Scientist: The target is a YlxR family protein from Coriobacteriia: MSQQRKQPIRTCIACRSTSDKRKLLRIVKGTDGHIDCDATGKCAGRGAYLCPVTACFEMARKRRLLDRALKTSLNNDDYQRLQDQFKALIESEVPGLGTVN

The starting nanobody, numbered sequentially along its chain, is: QVQLVESGGGLVQPGGSLRLSCAASGFTTPPDVMAWFRQAPGKEREGVSWLEIPDGITTYVDSVKDRFTISRHNANNTVYLQMNMLKPEDTAIYYCAAWIELDDDDDVLFEDYWGQGTQVTVSS

The predicted pose of the binder on its target:
Amino acid sequence: MSQQRKQPIRTCIACRSTSDKRKLLRIVKGTDGHIDCDATGKCAGRGAYLCPVTACFEMARKRRLLDRALKTSLNNDDYQRLQDQFKALIESEVPGLGTVN
Amino acid sequence: QVQLVESGGGLVQPGGSLRLSCAASGFTTPPDVMAWFRQAPGKEREGVSWLEIPDGITTYVDSVKDRFTISRHNANNTVYLQMNMLKPEDTAIYYCAAWIELDDDDDVLFEDYWGQGTQVTVSS
């Protein structure tokens, strides 16, 4: 007998892709209210997920999707910092690059 | 019991048009987003167009921008995809999908719902 209850999923807040096993990049609003990319996936706080591609981050920035998902206001400095962190993490995940500690 | 049922697919010549419909039923909580995805043979399923239900904001991938239009009928909860100037590259199974954001203390999570898909073939 199949269950009727739906299993919650992580999905990219920009493109809603669920078609592969690709790891999503977590962006977290910490308990101190600070917003950062979370490479470990273990930072406490409210997290939202994006595909590890610049196109999805840019959609999130243009549409302010992180403000809605994290239930907070991000200013331009926040988005710039996140963009830099996001770009650095994507580059470290690319084949041929080392892992960032 | 949430159901998404697509219709309107078929065979069409290049330059032609098709209108896909997605009849949605069984939602007790309105979805946050409804979308059309497509999957061509041998390729990953990709998003095509998104409709944010509360605000009515639409988004398209570049390859279909100005050719495809997503819309909905509020009374019936039916979502449409008008596809104009169709190209062979648009050949795919088209899926209707919906997401309900869960209001949780932790990470943003979703319930996703998918239709069975409708075939669109653009060929001579």

Colleague: Every structure and change in binding here is computed by a model, not measured.

Scientist: What does glutamate in place of Asp55 do, in the binder's CDR2?

Colleague: It scores above the starting design and is carried forward. Neither residue holds a steady contact with the target in this comparison, so the contacts don't explain the gain.

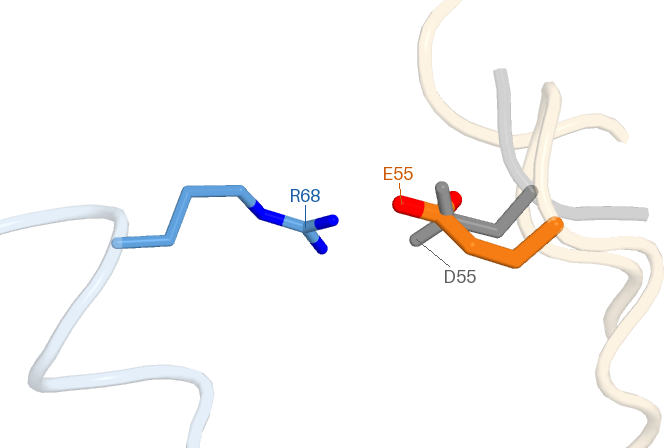
Glutamate in place of Asp55 with target Arg68, showing the old side chain in gray, the new in orange and the target in blue. Only one of the repeated predictions is pictured each time, with dashes for its possible hydrogen bonds; some don't hold up in repeat predictions, and the text doesn't count them.

Scientist: And glutamine in place of Phe110, in CDR3?

Colleague: That is predicted to diminish binding sharply. Phe110 forms a backbone hydrogen bond with target Ile9 and rests against Thr11, Ile13 and Arg16. Glutamine yields no reliable binding arrangement, which suggests the ring is an anchor.

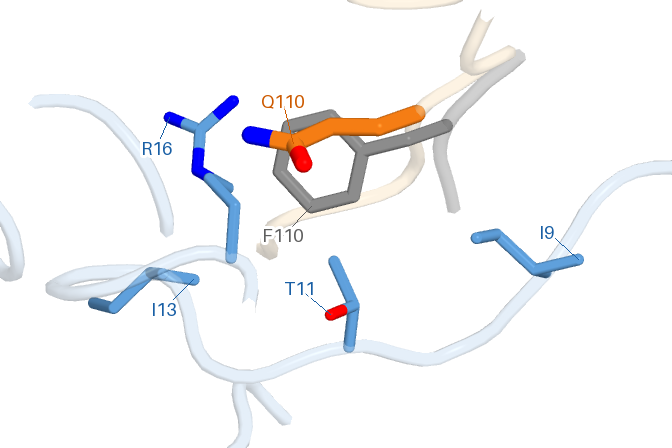
Glutamine in place of Phe110, overlaid on the earlier pose, with target Ile9, Thr11, Ile13 and Arg16.

Scientist: Next door, what about isoleucine in place of Leu109?

Colleague: It scores far below the best design so far. Leucine lies against target Pro8 and Arg10, while isoleucine only grazes Pro8. Binder Leu102 and Glu111 lose contacts too, and Phe110 loses its backbone bond. Branching nearer the backbone may distort this stretch.

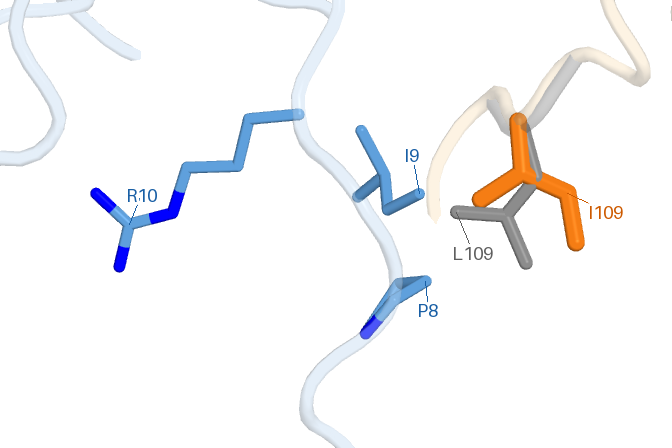
Isoleucine in place of Leu109, with target Pro8, Ile9 and Arg10.

Scientist: How does glutamate in place of Asp112 fare, also in CDR3?

Colleague: It is computed to be about neutral and isn't kept. Glutamate still touches target Ile9 but gives up aspartate's salt bridge and backbone hydrogen bond to Lys6. Binder Asp32 also loses its salt bridge with target Arg16, yet these losses carry no evident cost.

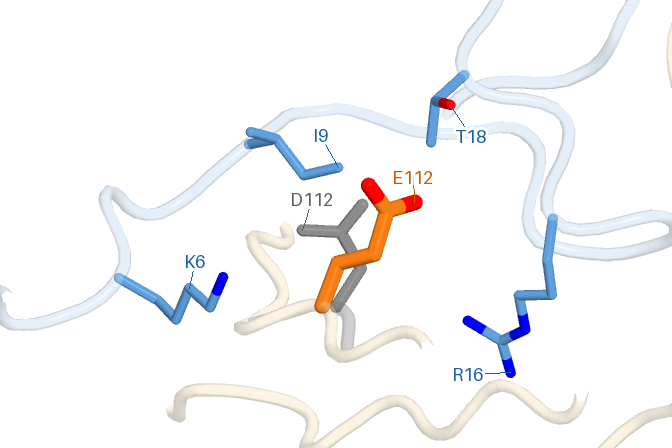
Glutamate in place of Asp112, with target Lys6, Ile9, Arg16 and Thr18.

Scientist: Suppose CDR3 has phenylalanine in place of Glu101?

Colleague: That is expected to hurt badly. Glutamate only brushes target Arg46, Arg68 and Ala69, and the ring does no more with Arg46, Ala69 and Lys71. Binder Asp32 loses its bridge to target Arg16, but the contacts hardly account for so large a drop.

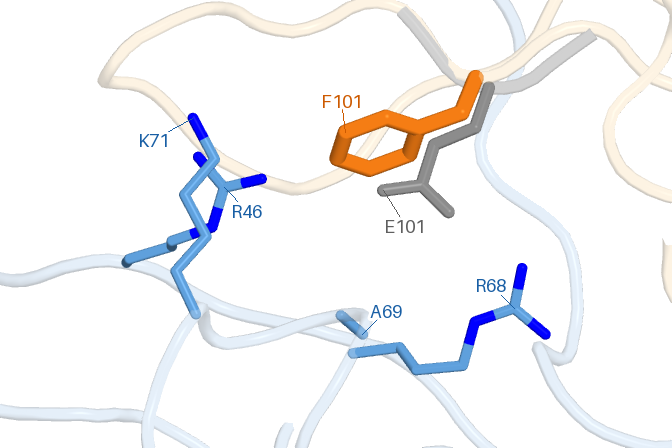
Phenylalanine in place of Glu101, with target Arg46, Arg68, Ala69 and Lys71.

Scientist: And tyrosine in place of Glu101?

Colleague: It too is computed to be strongly unfavorable. Tyrosine does settle against target Arg68, while binder Asp32 switches its salt bridge from target Arg16 to Arg68. A bulky ring here may disturb the neighboring loops.

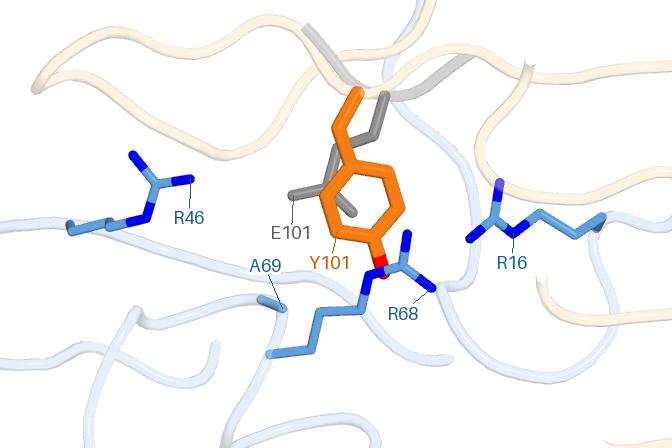
Tyrosine in place of Glu101, with target Arg16, Arg46, Arg68 and Ala69.

Scientist: What happens with leucine in place of Phe110?

Colleague: This design scores far below the best so far. The ring's fit against target Thr11, Ile13 and Arg16 gives way to an uncertain pose, so being hydrophobic is apparently not enough.

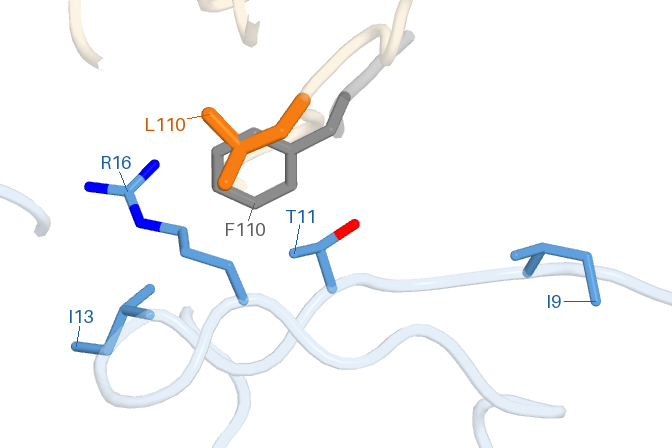
Leucine in place of Phe110, with target Ile9, Thr11, Ile13 and Arg16.

Scientist: Now take aspartate in place of Val33 in CDR1, with glutamate in place of Leu102 and glutamine in place of Asp107 in CDR3.

Colleague: Together they are predicted to diminish binding greatly, and no dependable complex emerges. Val33 normally touches target Arg16, and Leu102 touches Pro8. Asp107 forms salt bridges with target Arg10 and Arg26, which neutral glutamine cannot, and hydrogen bonds with Gly47 and Tyr49. No single substitution can be blamed.

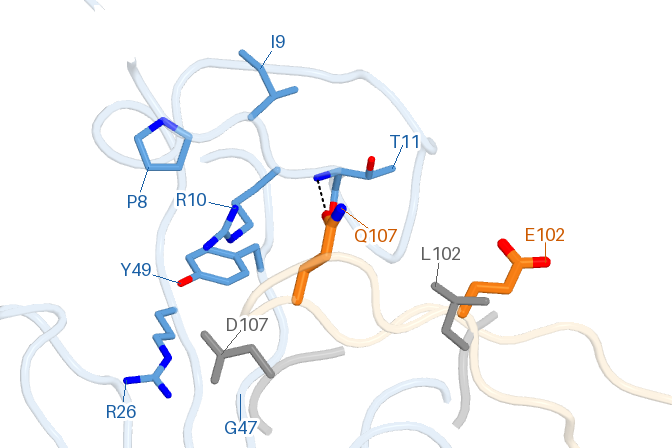
Glutamine in place of Asp107 and glutamate in place of Leu102, with target residues including Pro8, Arg10, Arg26 and Tyr49.

Scientist: What about tyrosine in place of Asp106, in CDR3?

Colleague: It is computed to be unfavorable. The backbone hydrogen bond to target Arg46 survives, but the nanobody shifts. Binder Asp32 and Val33 leave target Arg16, and binder Trp50 loses its hydrogen bond to Cys15. New contacts with target Lys62, Arg63 and Arg68 seem not to compensate.

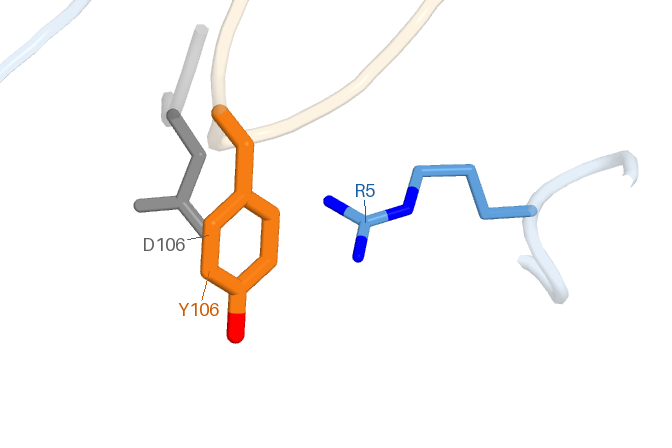
Tyrosine in place of Asp106, with target Arg5.

Scientist: At the end of CDR3, how about leucine in place of Tyr113?

Colleague: That is expected to hurt. Tyrosine lies against target Lys6, whereas leucine finds no lasting partner. The broad ring probably supports lysine's long side chain better.

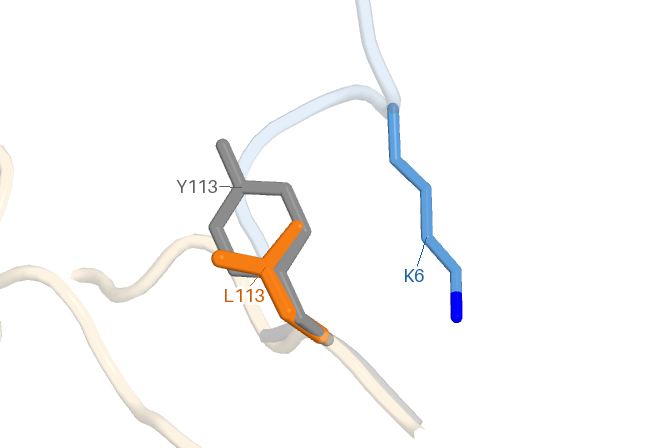
Leucine in place of Tyr113, with target Lys6.

Scientist: And phenylalanine in place of Asp112?

Colleague: It scores far below the best design so far. Phenylalanine keeps target Ile9 but trades the Lys6 bonds for packing and a backbone bond with Arg5, and nearby binder residues pick up the target's N-terminal tail. However, binder Asp32 and Phe37 lose target Arg16, and binder Glu52 loses its bridge to Arg63. Those contacts may matter more than the tail.

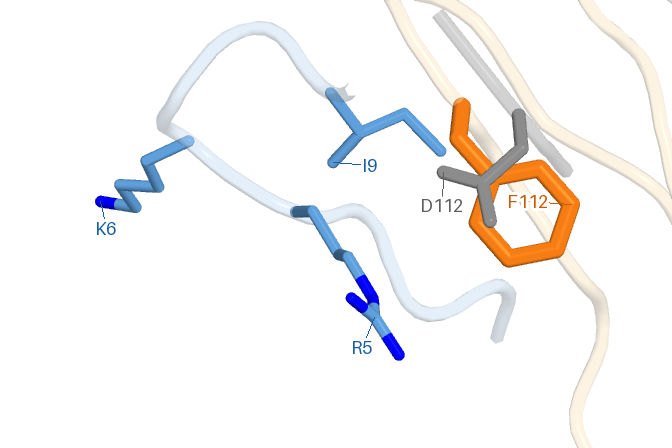
Phenylalanine in place of Asp112, with target Arg5, Lys6 and Ile9.

Scientist: What if we combine glutamine in place of Val33, tryptophan in place of Glu111 and serine in place of Asp112?

Colleague: The combination is expected to hurt severely. Glutamine adds a hydrogen bond to target Arg16, and tryptophan extends the contact from Lys6 to Gln7 and Pro8, but serine scarcely reaches Lys6 or Ile9. Binder Phe37 and Glu52 again lose target Arg16 and Arg63, respectively. The individual effects can't be separated.

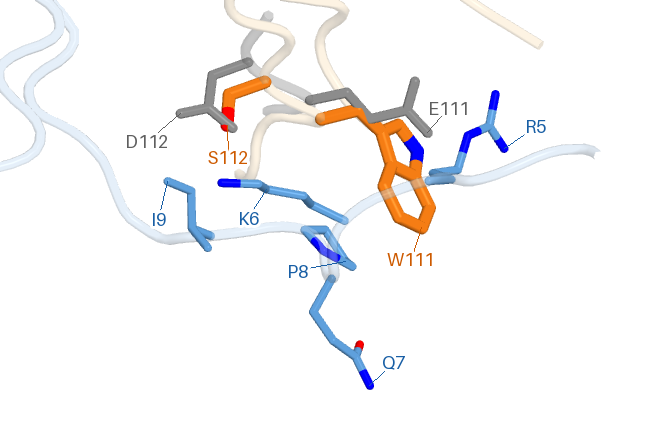
Tryptophan in place of Glu111 and serine in place of Asp112, with target Arg5, Lys6, Gln7, Pro8 and Ile9.

Scientist: How does leucine in place of Glu101 do?

Colleague: It is predicted to boost binding, and this becomes the best design so far. Glutamate's faint contacts disappear and leucine makes no steady ones, so the interface offers no direct explanation. Perhaps leucine suits the loop's shape without the bulk of a ring.

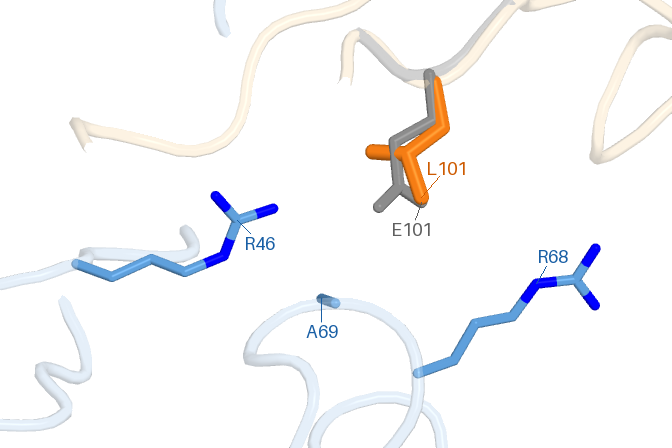
Leucine in place of Glu101, with target Arg46, Arg68 and Ala69.

Scientist: Then what about asparagine in place of Glu55 and glycine in place of Ile57, both in CDR2, plus glutamate in place of Asp112?

Colleague: This design scores above the best so far, and all three substitutions are kept. Position 55 gives up a salt bridge that Glu55 by now makes with target Arg68, and position 57 mostly releases Arg63, but binder Glu52 gains packing against both arginines. Glu112 retains Ile9 and the backbone bond to Lys6 on the target, without the salt bridge. Smaller CDR2 residues may make room for Glu52, though the credit belongs to the set.

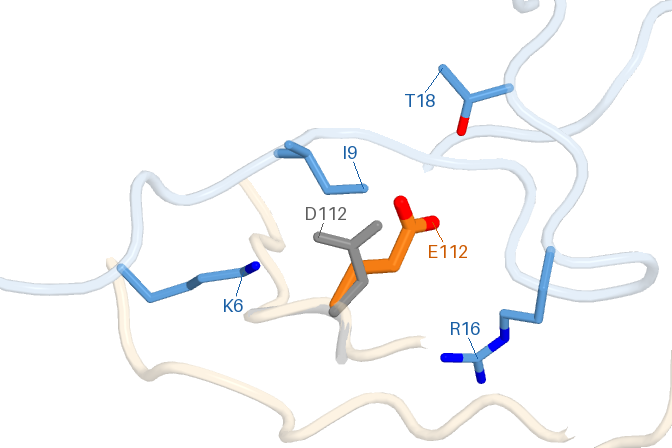
Glutamate in place of Asp112, with target Lys6, Ile9, Arg16 and Thr18.

Scientist: What does asparagine in place of Phe110 do?

Colleague: It is computed to be unfavorable. Asparagine keeps the backbone bond to target Ile9, touches Thr11 and hydrogen bonds to Arg16, but loses the ring's packing on Ile13 and Arg16. Binder Glu112 also loses its bond to target Lys6. A polar contact seems a poor substitute for the aromatic surface.

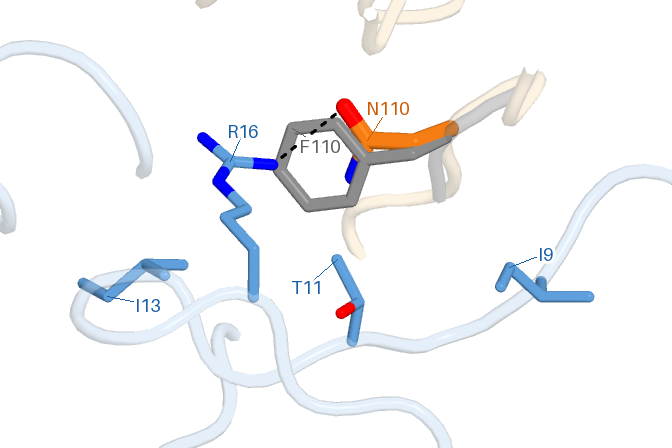
Asparagine in place of Phe110, with target Ile9, Thr11, Ile13 and Arg16.

Scientist: And glutamine in place of Trp99, early in CDR3?

Colleague: That is predicted to diminish binding markedly. Like tryptophan, glutamine lies against target Arg16, and it even adds hydrogen bonds. Yet despite some new contacts nearby, binder Trp50 loses target Met59, and binder Glu52 loses its packing on Arg63 and Arg68. The large ring may both cradle Arg16 and brace the surrounding interface.

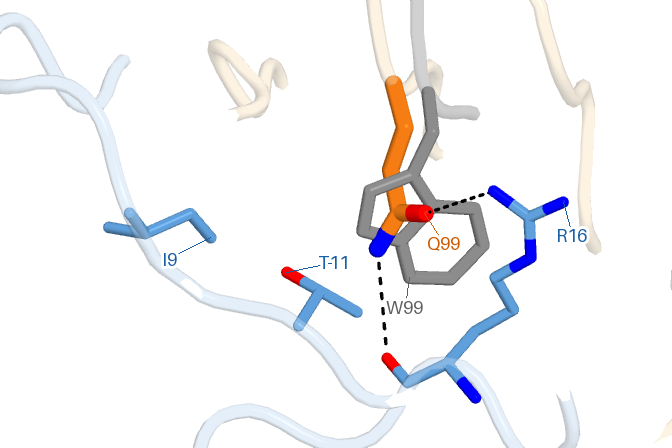
Glutamine in place of Trp99, with target Ile9, Thr11 and Arg16.

Scientist: What about tryptophan in place of Asp105, in CDR3?

Colleague: It scores about level with the best design so far and isn't adopted. Aspartate only skims target Gly45 and Arg46, and tryptophan only skims Arg46, so this position appears peripheral.

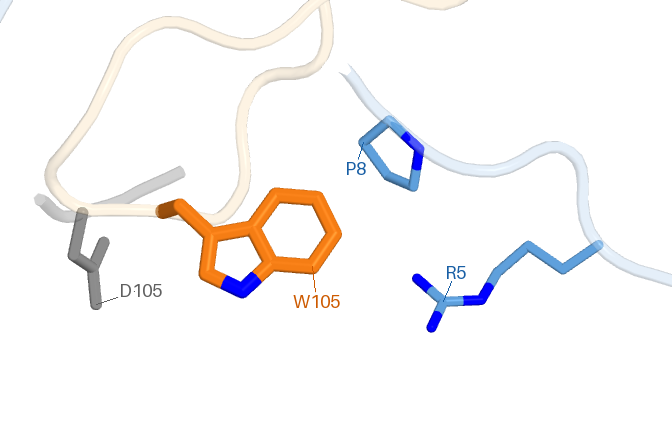
Tryptophan in place of Asp105, with target Arg5 and Pro8.

Scientist: Which design comes out best overall?

Colleague: The one carrying Asn55, Gly57, Leu101 and Glu112. It scores far above the start, with a confidently predicted interface: QVQLVESGGGLVQPGGSLRLSCAASGFTTPPDVMAWFRQAPGKEREGVSWLEIPNGGTTYVDSVKDRFTISRHNANNTVYLQMNMLKPEDTAIYYCAAWILLDDDDDVLFEEYWGQGTQVTVSS

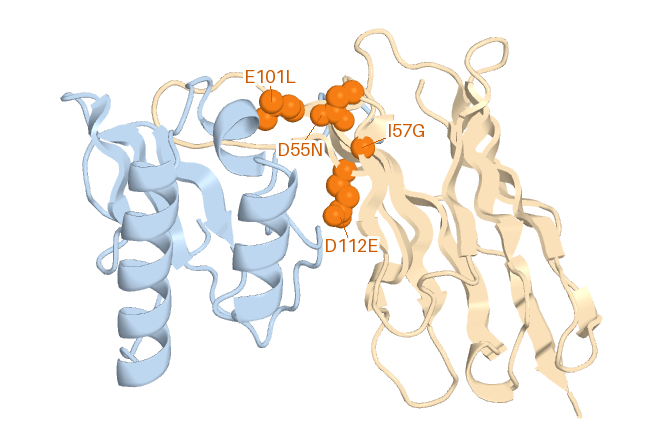
The final complex, with the target pale blue, the binder pale orange and side chains that differ from the start as orange spheres.

Scientist: So what does this target want from a binder?

Colleague: The predictions favor aromatic side chains at Trp99 and Phe110 around target Arg16, leucine at 109 against Pro8 and Arg10, and tyrosine at 113 against Lys6. Binder Val108 and Phe110 pair through their backbones with target Gly47 and Ile9.

The favored design also meets this basic surface with acids: Asp107 with target Arg10 and Arg26, Glu52 with Arg63 and Arg68, Asp32 with Arg16 and Arg68, and Asp103 with Lys71, although none of these is tested alone. The gains come at the margins, with leucine at 101 and a combination that includes smaller residues at 55 and 57, while 112 accepts either acid.

The predictions argue against rings at 101, 106 and 112, isoleucine at 109, and trading the aromatic anchors for extra hydrogen bonds.